Client: My target is a phage integrase family protein from Gammaproteobacteria. The site spans helices and neighbouring loops, and my binder is a nanobody.

Target: MKPELNHNATGVKRPFKLEEIWRIRTRIEIQNNLMQLALLNLAIDSKLRSCDLLSLKVRDVATLDQVFERVQLTQKKTGIEVQFEITPRTQQSIIHWVQEVKLQPSDYLFRSIRRSNQPISYSYYRSIIRSWAEQLGLDCDLGTRKPSMIKTPYRLHNLSAKQ

Starting nanobody: EVQLVESGGGVVQPGGSLRLSCAASGFTISDASMYWYRQAAGIERELIAAIHSTGYIFYVDSVKGRFTISRDNSENTMYLQMNSLRAEDTGLYYCARLEITPDDGGDGYNFDQSWGQGTLVTVSS

Structure prediction before any mutation:
């Protein structure tokens, strides 16, 4: 698997390091951004690509009041079934988010506030990732001629097994 | 104008109990998700309990079984009953209200928190 190219000649994006993930999580917790916390934690636990992550529905990961410990789903692009565990930290962040916005089983887990029958867009997802990198001071790795950040230089879906 | 006023803090011995209050004005407490945070010296605020507008209640593991969150809608007040207090429970306790609004121009959310001034809890012999 190979990262998407960016427009500089090196062309290679890297995943966030584990210590960067912890710093991002701490900032999100201080901000009480329930959606971003659930998104970060589930991306790490599941290792799903963004297309599969954003297409999840509440019923894929939870009943009305309890998040599953293990999930099996079929990846959209490959048709391959994957299975992953949801850690207690991630379960808690998901249930807080679900309860806060009163999501129903048929709702997208990361539902758009403006369009309740759609998930957040990939463009918005990328803006979240970019914001995380910027909060850590990593935007200088993108060069001084910042084209609009069409592709995020940092990714979650290829992280090593968390320790 | 949204206002949150905590009260009920004080000095208590280990094993003791305190009941914190969070009086709310400017909104109906039953329509909101409400949170208790605490801040020990030199540490960032940590969420310890929540009661969501749905009625769902959350506690962090370190307080489960010892703390009880509740609300009285007729008094527009949230409470935190703290039993079996320990030295590590010492800190400044805040209540908070979370409001979700649309992000500027995007698909997403802003999370705006309103805070009270805090009430100090000291657990010492």
């Amino acid at each position: 698997m190979k990262p998407e190219l960016n427009h500089n000649a090196t062309g290679v994006k890297r995943p966030f390091k584990l210590e960067e993930i912890w710093r991002i999580r701490t900032r999100i917790e201080i901000q009480n951004n329930l959606m971003q916390l659930a998104l970060l934690n589930l991306a790490i636990d599941s290792k799903l690509r963004s297309c599969d992550l954003l297409s999840l529905k509440v019923r894929d990961v939870a009943t009305l009041d309890q998040v599953f410990e293990r999930v099996q789903l079929t990846q959209k692009k490959t048709g391959i079934e994957v299975q992953f565990e949801i850690t207690p930290r991630t379960q808690q962040s998901i249930i807080h988010w679900v309860q806060e916005v009163k999501l129903q089983p048929s709702d997208y887990l990361f539902r758009s506030i403006r369009r309740s029958n759609q998930p957040i867009s990939y463009s918005y997802y990328r803006s979240i990732i970019r914001s995380w990198a910027e909060q850590l001071g990593l935007d200088c790795d993108l060069g001084t001629r910042k084209p609009s950040m069409i592709k995020t230089p940092y990714r979650l879906h290829n992280l090593s097994a968390k320790q | 104008e949204v206002q949150l006023v905590e009260s009920g803090g004080g000095v208590v011995q280990p094993g003791g109990s305190l009941r914190l209050s969070c009086a709310a004005s400017g909104f109906t407490i039953s329509d909101a998700s409400m949170y208790w945070y605490r801040q020990a010296a030199g540490i960032e605020r940590e969420l310890i309990a929540a009661i969501h507008s749905t009625g769902y209640i959350f506690y962090v593991d370190s307080v489960k079984g010892r703390f009880t969150i509740s609300r009285d809608n007729s008094e527009n007040t949230m409470y935190l009953q703290m039993n079996s207090l320990r030295a590590e429970d010492t800190g400044l306790y805040y209540c908070a209200r979370l409001e979700i609004t649309p992000d500027d121009g995007g698909d997403g959310y802003n999370f705006d928190q309103s805070w009270g001034q805090g009430t100090l809890v000291t657990v010492s012999s």

Consultant: All structures and binding changes here are predictions, not measurements. Numbering runs sequentially along each chain, without an antibody scheme.

Client: The first trial swaps nanobody serine 53 to glutamate in CDR2, where the serine grazes target Lys102. Would you keep it or drop it?

Consultant: Drop it; predicted binding suffers. Glutamate forms a salt bridge with Lys102, but binder Thr54 loses its contact with that lysine, possibly a poor trade.

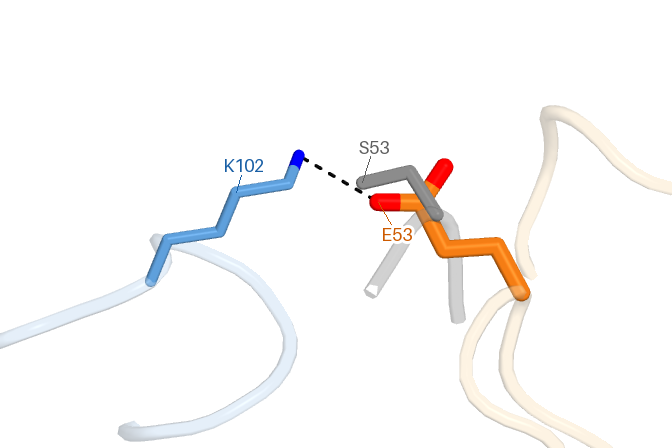
Serine 53 to glutamate beside target Lys102, with the old side chain gray, the new orange and the target blue. Dashes in these pictures mark polar contacts in a single prediction; the text follows the consensus of the predictions, so the two can differ.

Client: In CDR3, Ile100 touches target Glu100, Pro102 touches target Ile113, and Asp107 bonds with target Ile113, Arg115 and Ser121. Would isoleucine 100 to asparagine, proline 102 to valine and aspartate 107 to serine be a step backward?

Consultant: Yes, predicted binding worsens greatly. No reliable pose emerges, and the three swaps can't be separated.

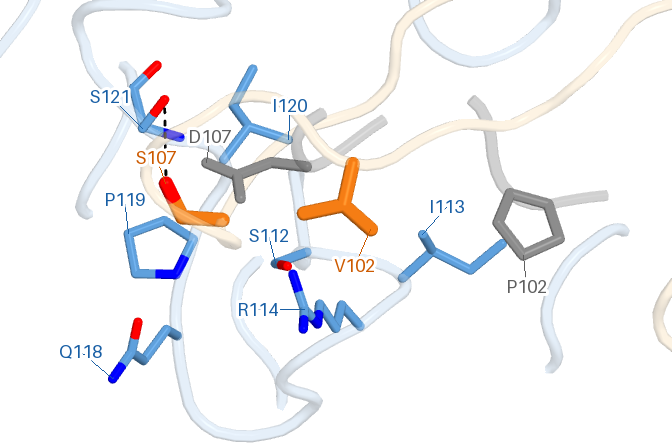
Aspartate 107 to serine and proline 102 to valine near target Ile113 and Ser121.

Client: CDR1's Tyr35 hydrogen-bonds to target Glu100. Is it true that tyrosine 35 to valine, proline 102 to asparagine and aspartate 107 to glycine leave binding unaffected?

Consultant: No, predicted binding drops sharply, with no dependable placement. Losing proline and adding glycine may loosen CDR3, though losing tyrosine could matter too.

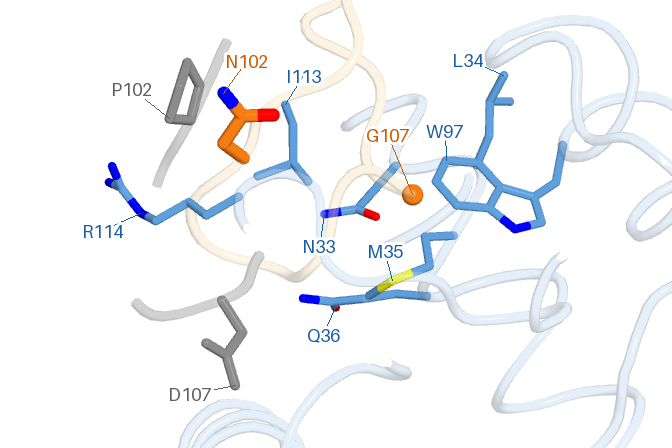
Aspartate 107 to glycine and proline 102 to asparagine, overlaid on the earlier pose, with target Trp97 and Ile113.

Client: CDR3's Tyr109 rests against target Met35, Trp97 and Ile113, and hydrogen-bonds to the target backbone at Arg111 and Ile113. Would you keep tyrosine 109 to phenylalanine?

Consultant: Drop it; modelled binding suffers badly, and the pose is uncertain. Only the hydroxyl is removed, suggesting its hydrogen bonds anchor the loop.

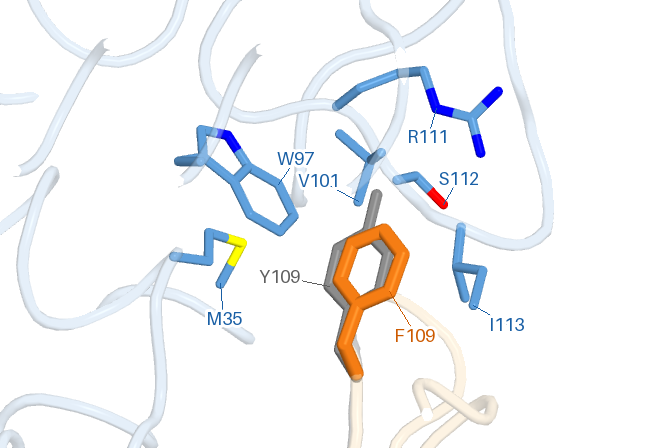
Tyrosine 109 to phenylalanine among target Trp97, Arg111 and Ile113.

Client: CDR3's Leu98 touches target Asn32 and Leu34 and, like binder Ile100, target Glu100. Would leucine 98 to asparagine with isoleucine 100 to valine be a step backward?

Consultant: No, a predicted step forward, making this the current lead. Asn98 hydrogen-bonds to target Asn32, while binder Val100 and Tyr109 both reach target Val101. A polar partner and less bulk may seat CDR3 better, though neither swap earns credit alone.

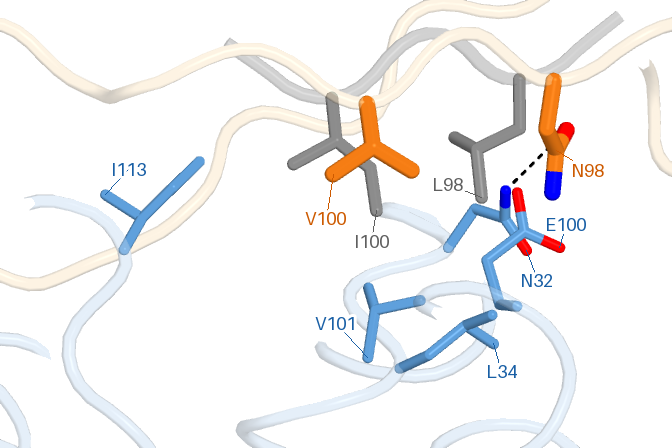
Leucine 98 to asparagine and isoleucine 100 to valine near target Asn32, Glu100 and Val101.

Client: In that lead's CDR2, His52 hydrogen-bonds to target His96, and Thr54 to target Gln99. Do histidine 52 to serine, threonine 54 to histidine and aspartate 107 to glutamine leave binding unaffected?

Consultant: No, computed binding falls steeply. Ser52 makes no lasting contact, His54 only brushes target Lys102, and Gln107 lacks the salt bridge to target Arg115. A weakened CDR2 grip may contribute.

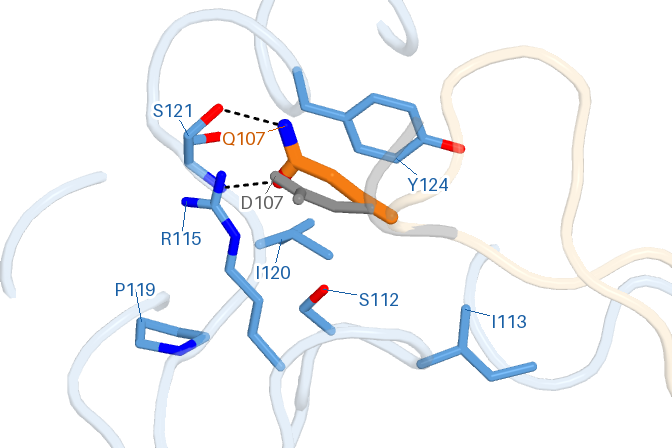
Aspartate 107 to glutamine near target Arg115, Ser121 and Tyr124.

Client: Would you keep threonine 54 to glutamine with valine 100 to isoleucine? The threonine bonds to target Gln99; the valine touches target Glu100 and Val101.

Consultant: Drop them; predicted binding suffers. Gln54 merely skims the target, and Ile100 misses target Val101. Either larger side chain may fit less well.

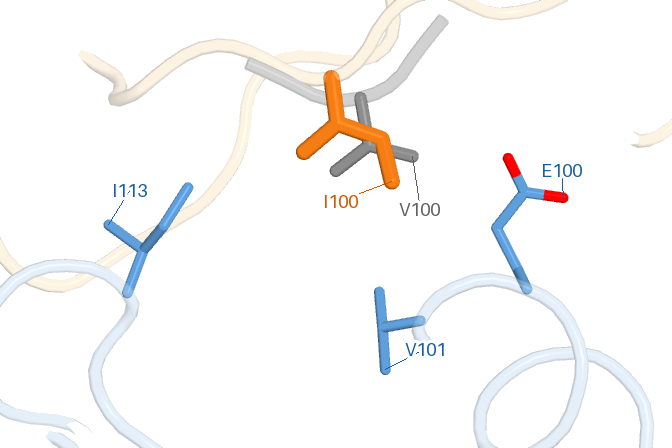
Valine 100 to isoleucine beside target Glu100 and Val101.

Client: Back at the light contact with target Lys102, would serine 53 to aspartate be a step backward?

Consultant: Yes, modelled binding worsens. A salt bridge forms again, but binder His52 and Thr54 lose their hydrogen bonds to the target. Both acids seem to reach the lysine at their neighbours' expense.

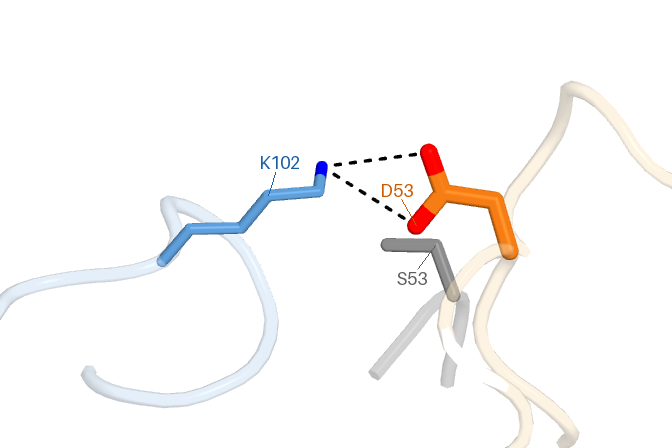
Serine 53 to aspartate beside target Lys102.

Client: CDR1's Ser33 hydrogen-bonds to target Glu100, and CDR3's Asp103 to target Arg114 and Tyr124. Is binding unaffected by serine 33 to lysine with aspartate 103 to methionine?

Consultant: No, it is expected to plunge. Lysine may crowd the interface, and methionine can't replace aspartate's side-chain bonding, but without a trustworthy pose that is conjecture.

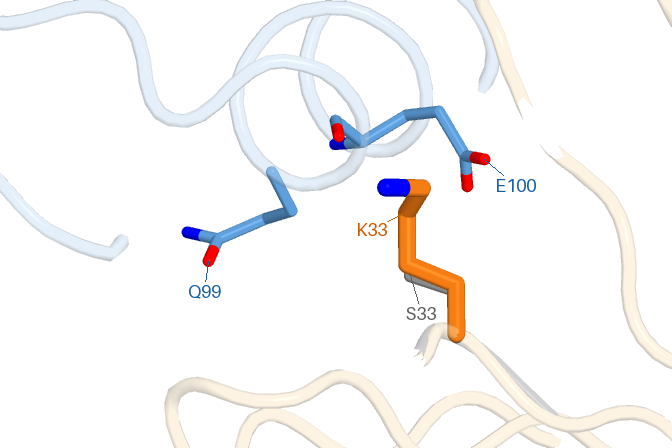
Serine 33 to lysine, overlaid on the earlier pose, near target Gln99 and Glu100.

Client: Binder Gly108 grazes target Ile113 and Tyr124. Would you keep serine 33 to asparagine, glycine 108 to serine and tyrosine 109 to methionine together?

Consultant: Drop them; predicted binding suffers severely, with no convincing arrangement. Losing the tyrosine's bonds is a plausible cause, though this trial doesn't isolate it.

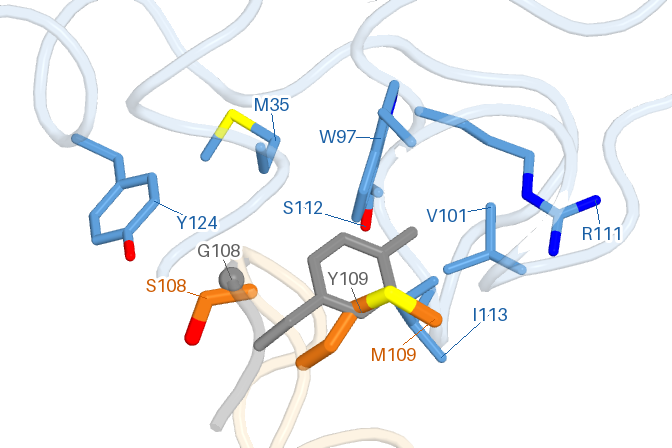
Tyrosine 109 to methionine and glycine 108 to serine near target Trp97, Ile113 and Tyr124.

Client: Would tyrosine 109 to arginine alone be a step backward? In the current lead, the ring lies against target Met35, Trp97, Val101 and Ile113.

Consultant: Yes, computed binding worsens greatly, leaving the pose unresolved. A flexible, charged side chain probably suits this hydrophobic pocket poorly.

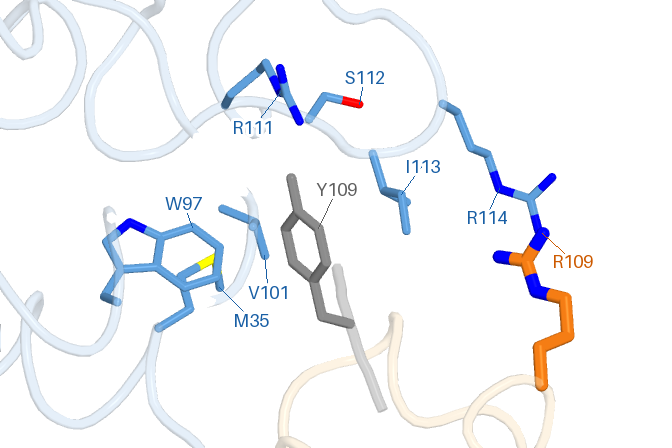
Tyrosine 109 to arginine, overlaid on the earlier pose, among target Met35, Trp97 and Ile113.

Client: In that same pocket, is it true that tyrosine 109 to leucine leaves binding unaffected?

Consultant: No, predicted binding drops sharply. Leucine still touches target Trp97 and Ile113, but loses Met35, Val101 and both bonds to the backbone. Hydrophobicity alone apparently isn't enough.

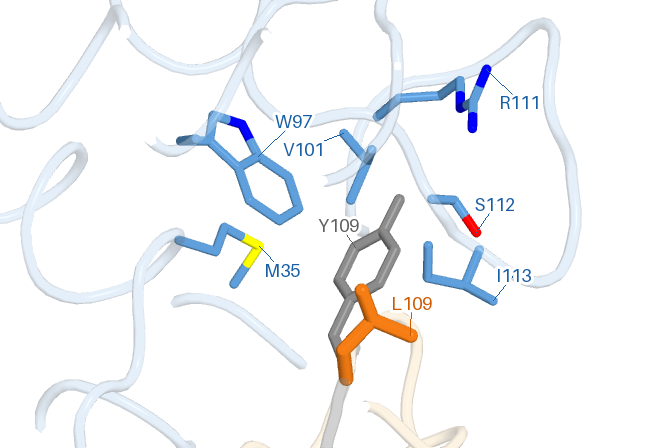
Tyrosine 109 to leucine among target Met35, Trp97, Val101 and Ile113.

Client: CDR2's Phe58 leans on target Gln92 and His96. Would you keep phenylalanine 58 to aspartate?

Consultant: Drop it; modelled binding suffers. Aspartate hydrogen-bonds to target His96, but the ring's packing disappears, as does binder His52's bond to that histidine. This helix face seems to prefer aromatic cover.

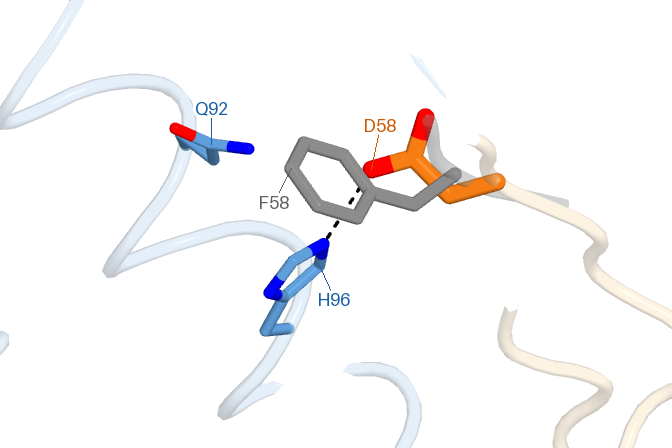
Phenylalanine 58 to aspartate beside target Gln92 and His96.

Client: CDR1's Ile29 has no stable target contact, while binder Asp107 and Gly108 sit by target Ile113 and Tyr124. Would isoleucine 29 to phenylalanine, aspartate 107 to glutamate and glycine 108 to isoleucine be a step backward?

Consultant: Yes, a large predicted one, with no reliable pose. Added bulk might distort either loop, but the responsible swap is unclear.

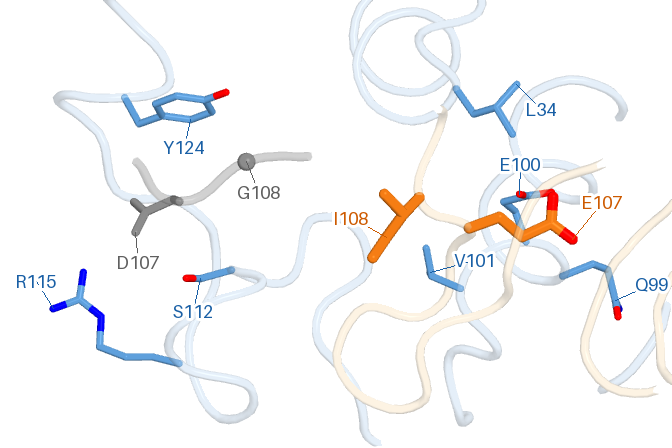
Aspartate 107 to glutamate and glycine 108 to isoleucine, overlaid on the earlier pose, with target Arg115 and Tyr124.

Client: The current lead's Asp107 pairs with target Arg115, hydrogen-bonds to Ser112, Ile113 and Ser121, and touches Ile120 and Tyr124. Does aspartate 107 to arginine leave binding unaffected?

Consultant: No, computed binding falls steeply. Of those contacts, only target Tyr124 remains. Arginine is probably too long, and its charge may be unwelcome near target Arg115.

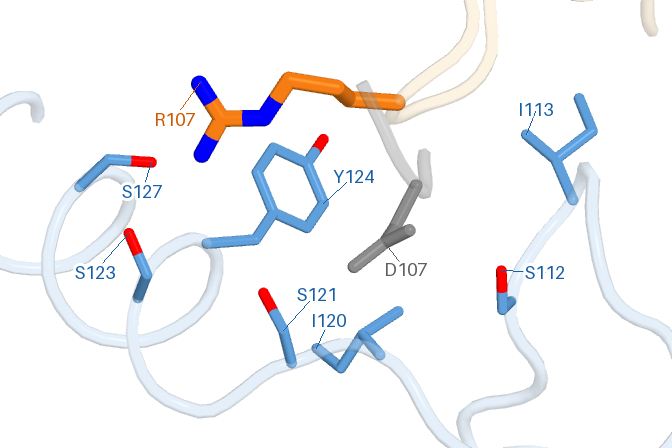
Aspartate 107 to arginine near target Ile113, Ser121 and Tyr124.

Client: Starting from those same contacts, would you keep aspartate 107 to glutamate alone?

Consultant: Keep it; predicted binding improves, and this becomes the current lead. Glutamate retains the bonds to target Ile113 and Ser121 and the Tyr124 contact, but loses the others, including the salt bridge, so contacts don't explain the gain. The earlier triple containing it probably suffers from its other swaps.

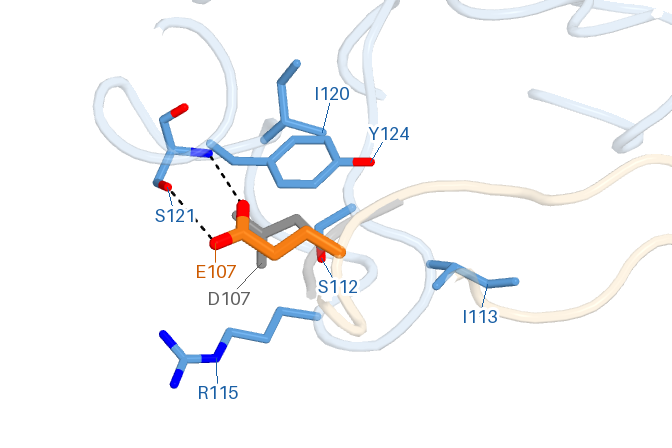
Aspartate 107 to glutamate near target Ile113, Arg115, Ser121 and Tyr124.

Client: In CDR2, His52 contacts target His96 and Gln99; Tyr56, target Asp65, Ile95 and Gln99; and Phe58, target Gln92 and His96. Would histidine 52 to tyrosine, tyrosine 56 to phenylalanine and phenylalanine 58 to tyrosine be a step backward?

Consultant: No, a predicted step forward, so all three stay. Tyr52 preserves the hydrogen bond to target His96 and adds packing against His96 and Glu100; the other rings keep their partners. Fuller coverage of the helix may help, though no swap is isolated.

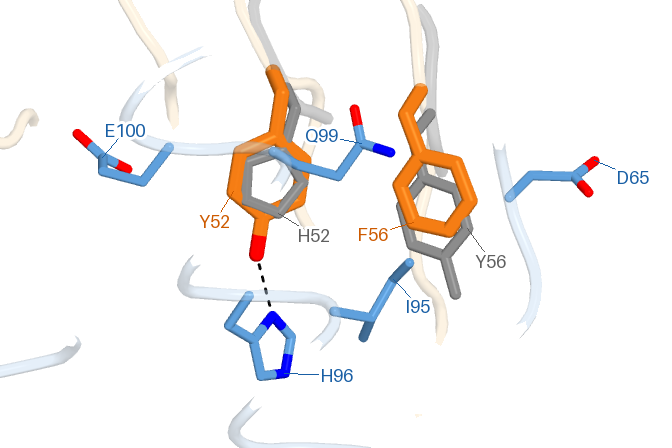
Histidine 52 to tyrosine and tyrosine 56 to phenylalanine near target Ile95, His96 and Gln99.

Client: Which design ranks best overall?

Consultant: That last one, predicted to bind far better than the start, with a confidently modelled interface. It carries Tyr52, Phe56, Tyr58, Asn98, Val100 and Glu107.

Final nanobody: EVQLVESGGGVVQPGGSLRLSCAASGFTISDASMYWYRQAAGIERELIAAIYSTGFIYYVDSVKGRFTISRDNSENTMYLQMNSLRAEDTGLYYCARNEVTPDDGGEGYNFDQSWGQGTLVTVSS

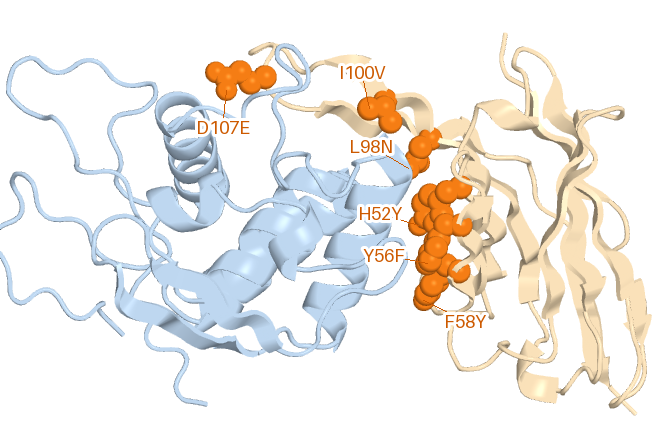
The final complex, target pale blue and binder pale orange, with side chains that differ from the start as orange spheres.

Client: What does this target want from a binder?

Consultant: In CDR3, the predictions favor tyrosine at 109, its ring in the hydrophobic pocket and its hydroxyl reaching the target backbone. They favor an acid at 107, preferably glutamate, facing target Ser121, and Asn98 paired with Val100 near target Glu100. In CDR2, they favor aromatics at 52, 56 and 58 along the helix bearing target His96, with a small serine at 53 and Thr54 bonding to target Gln99.

They argue against acids at binder positions 53 and 58, arginine at 107, and replacing Tyr109, even with phenylalanine. Avoid chasing a new salt bridge or hydrogen bond when it costs the contacts around it.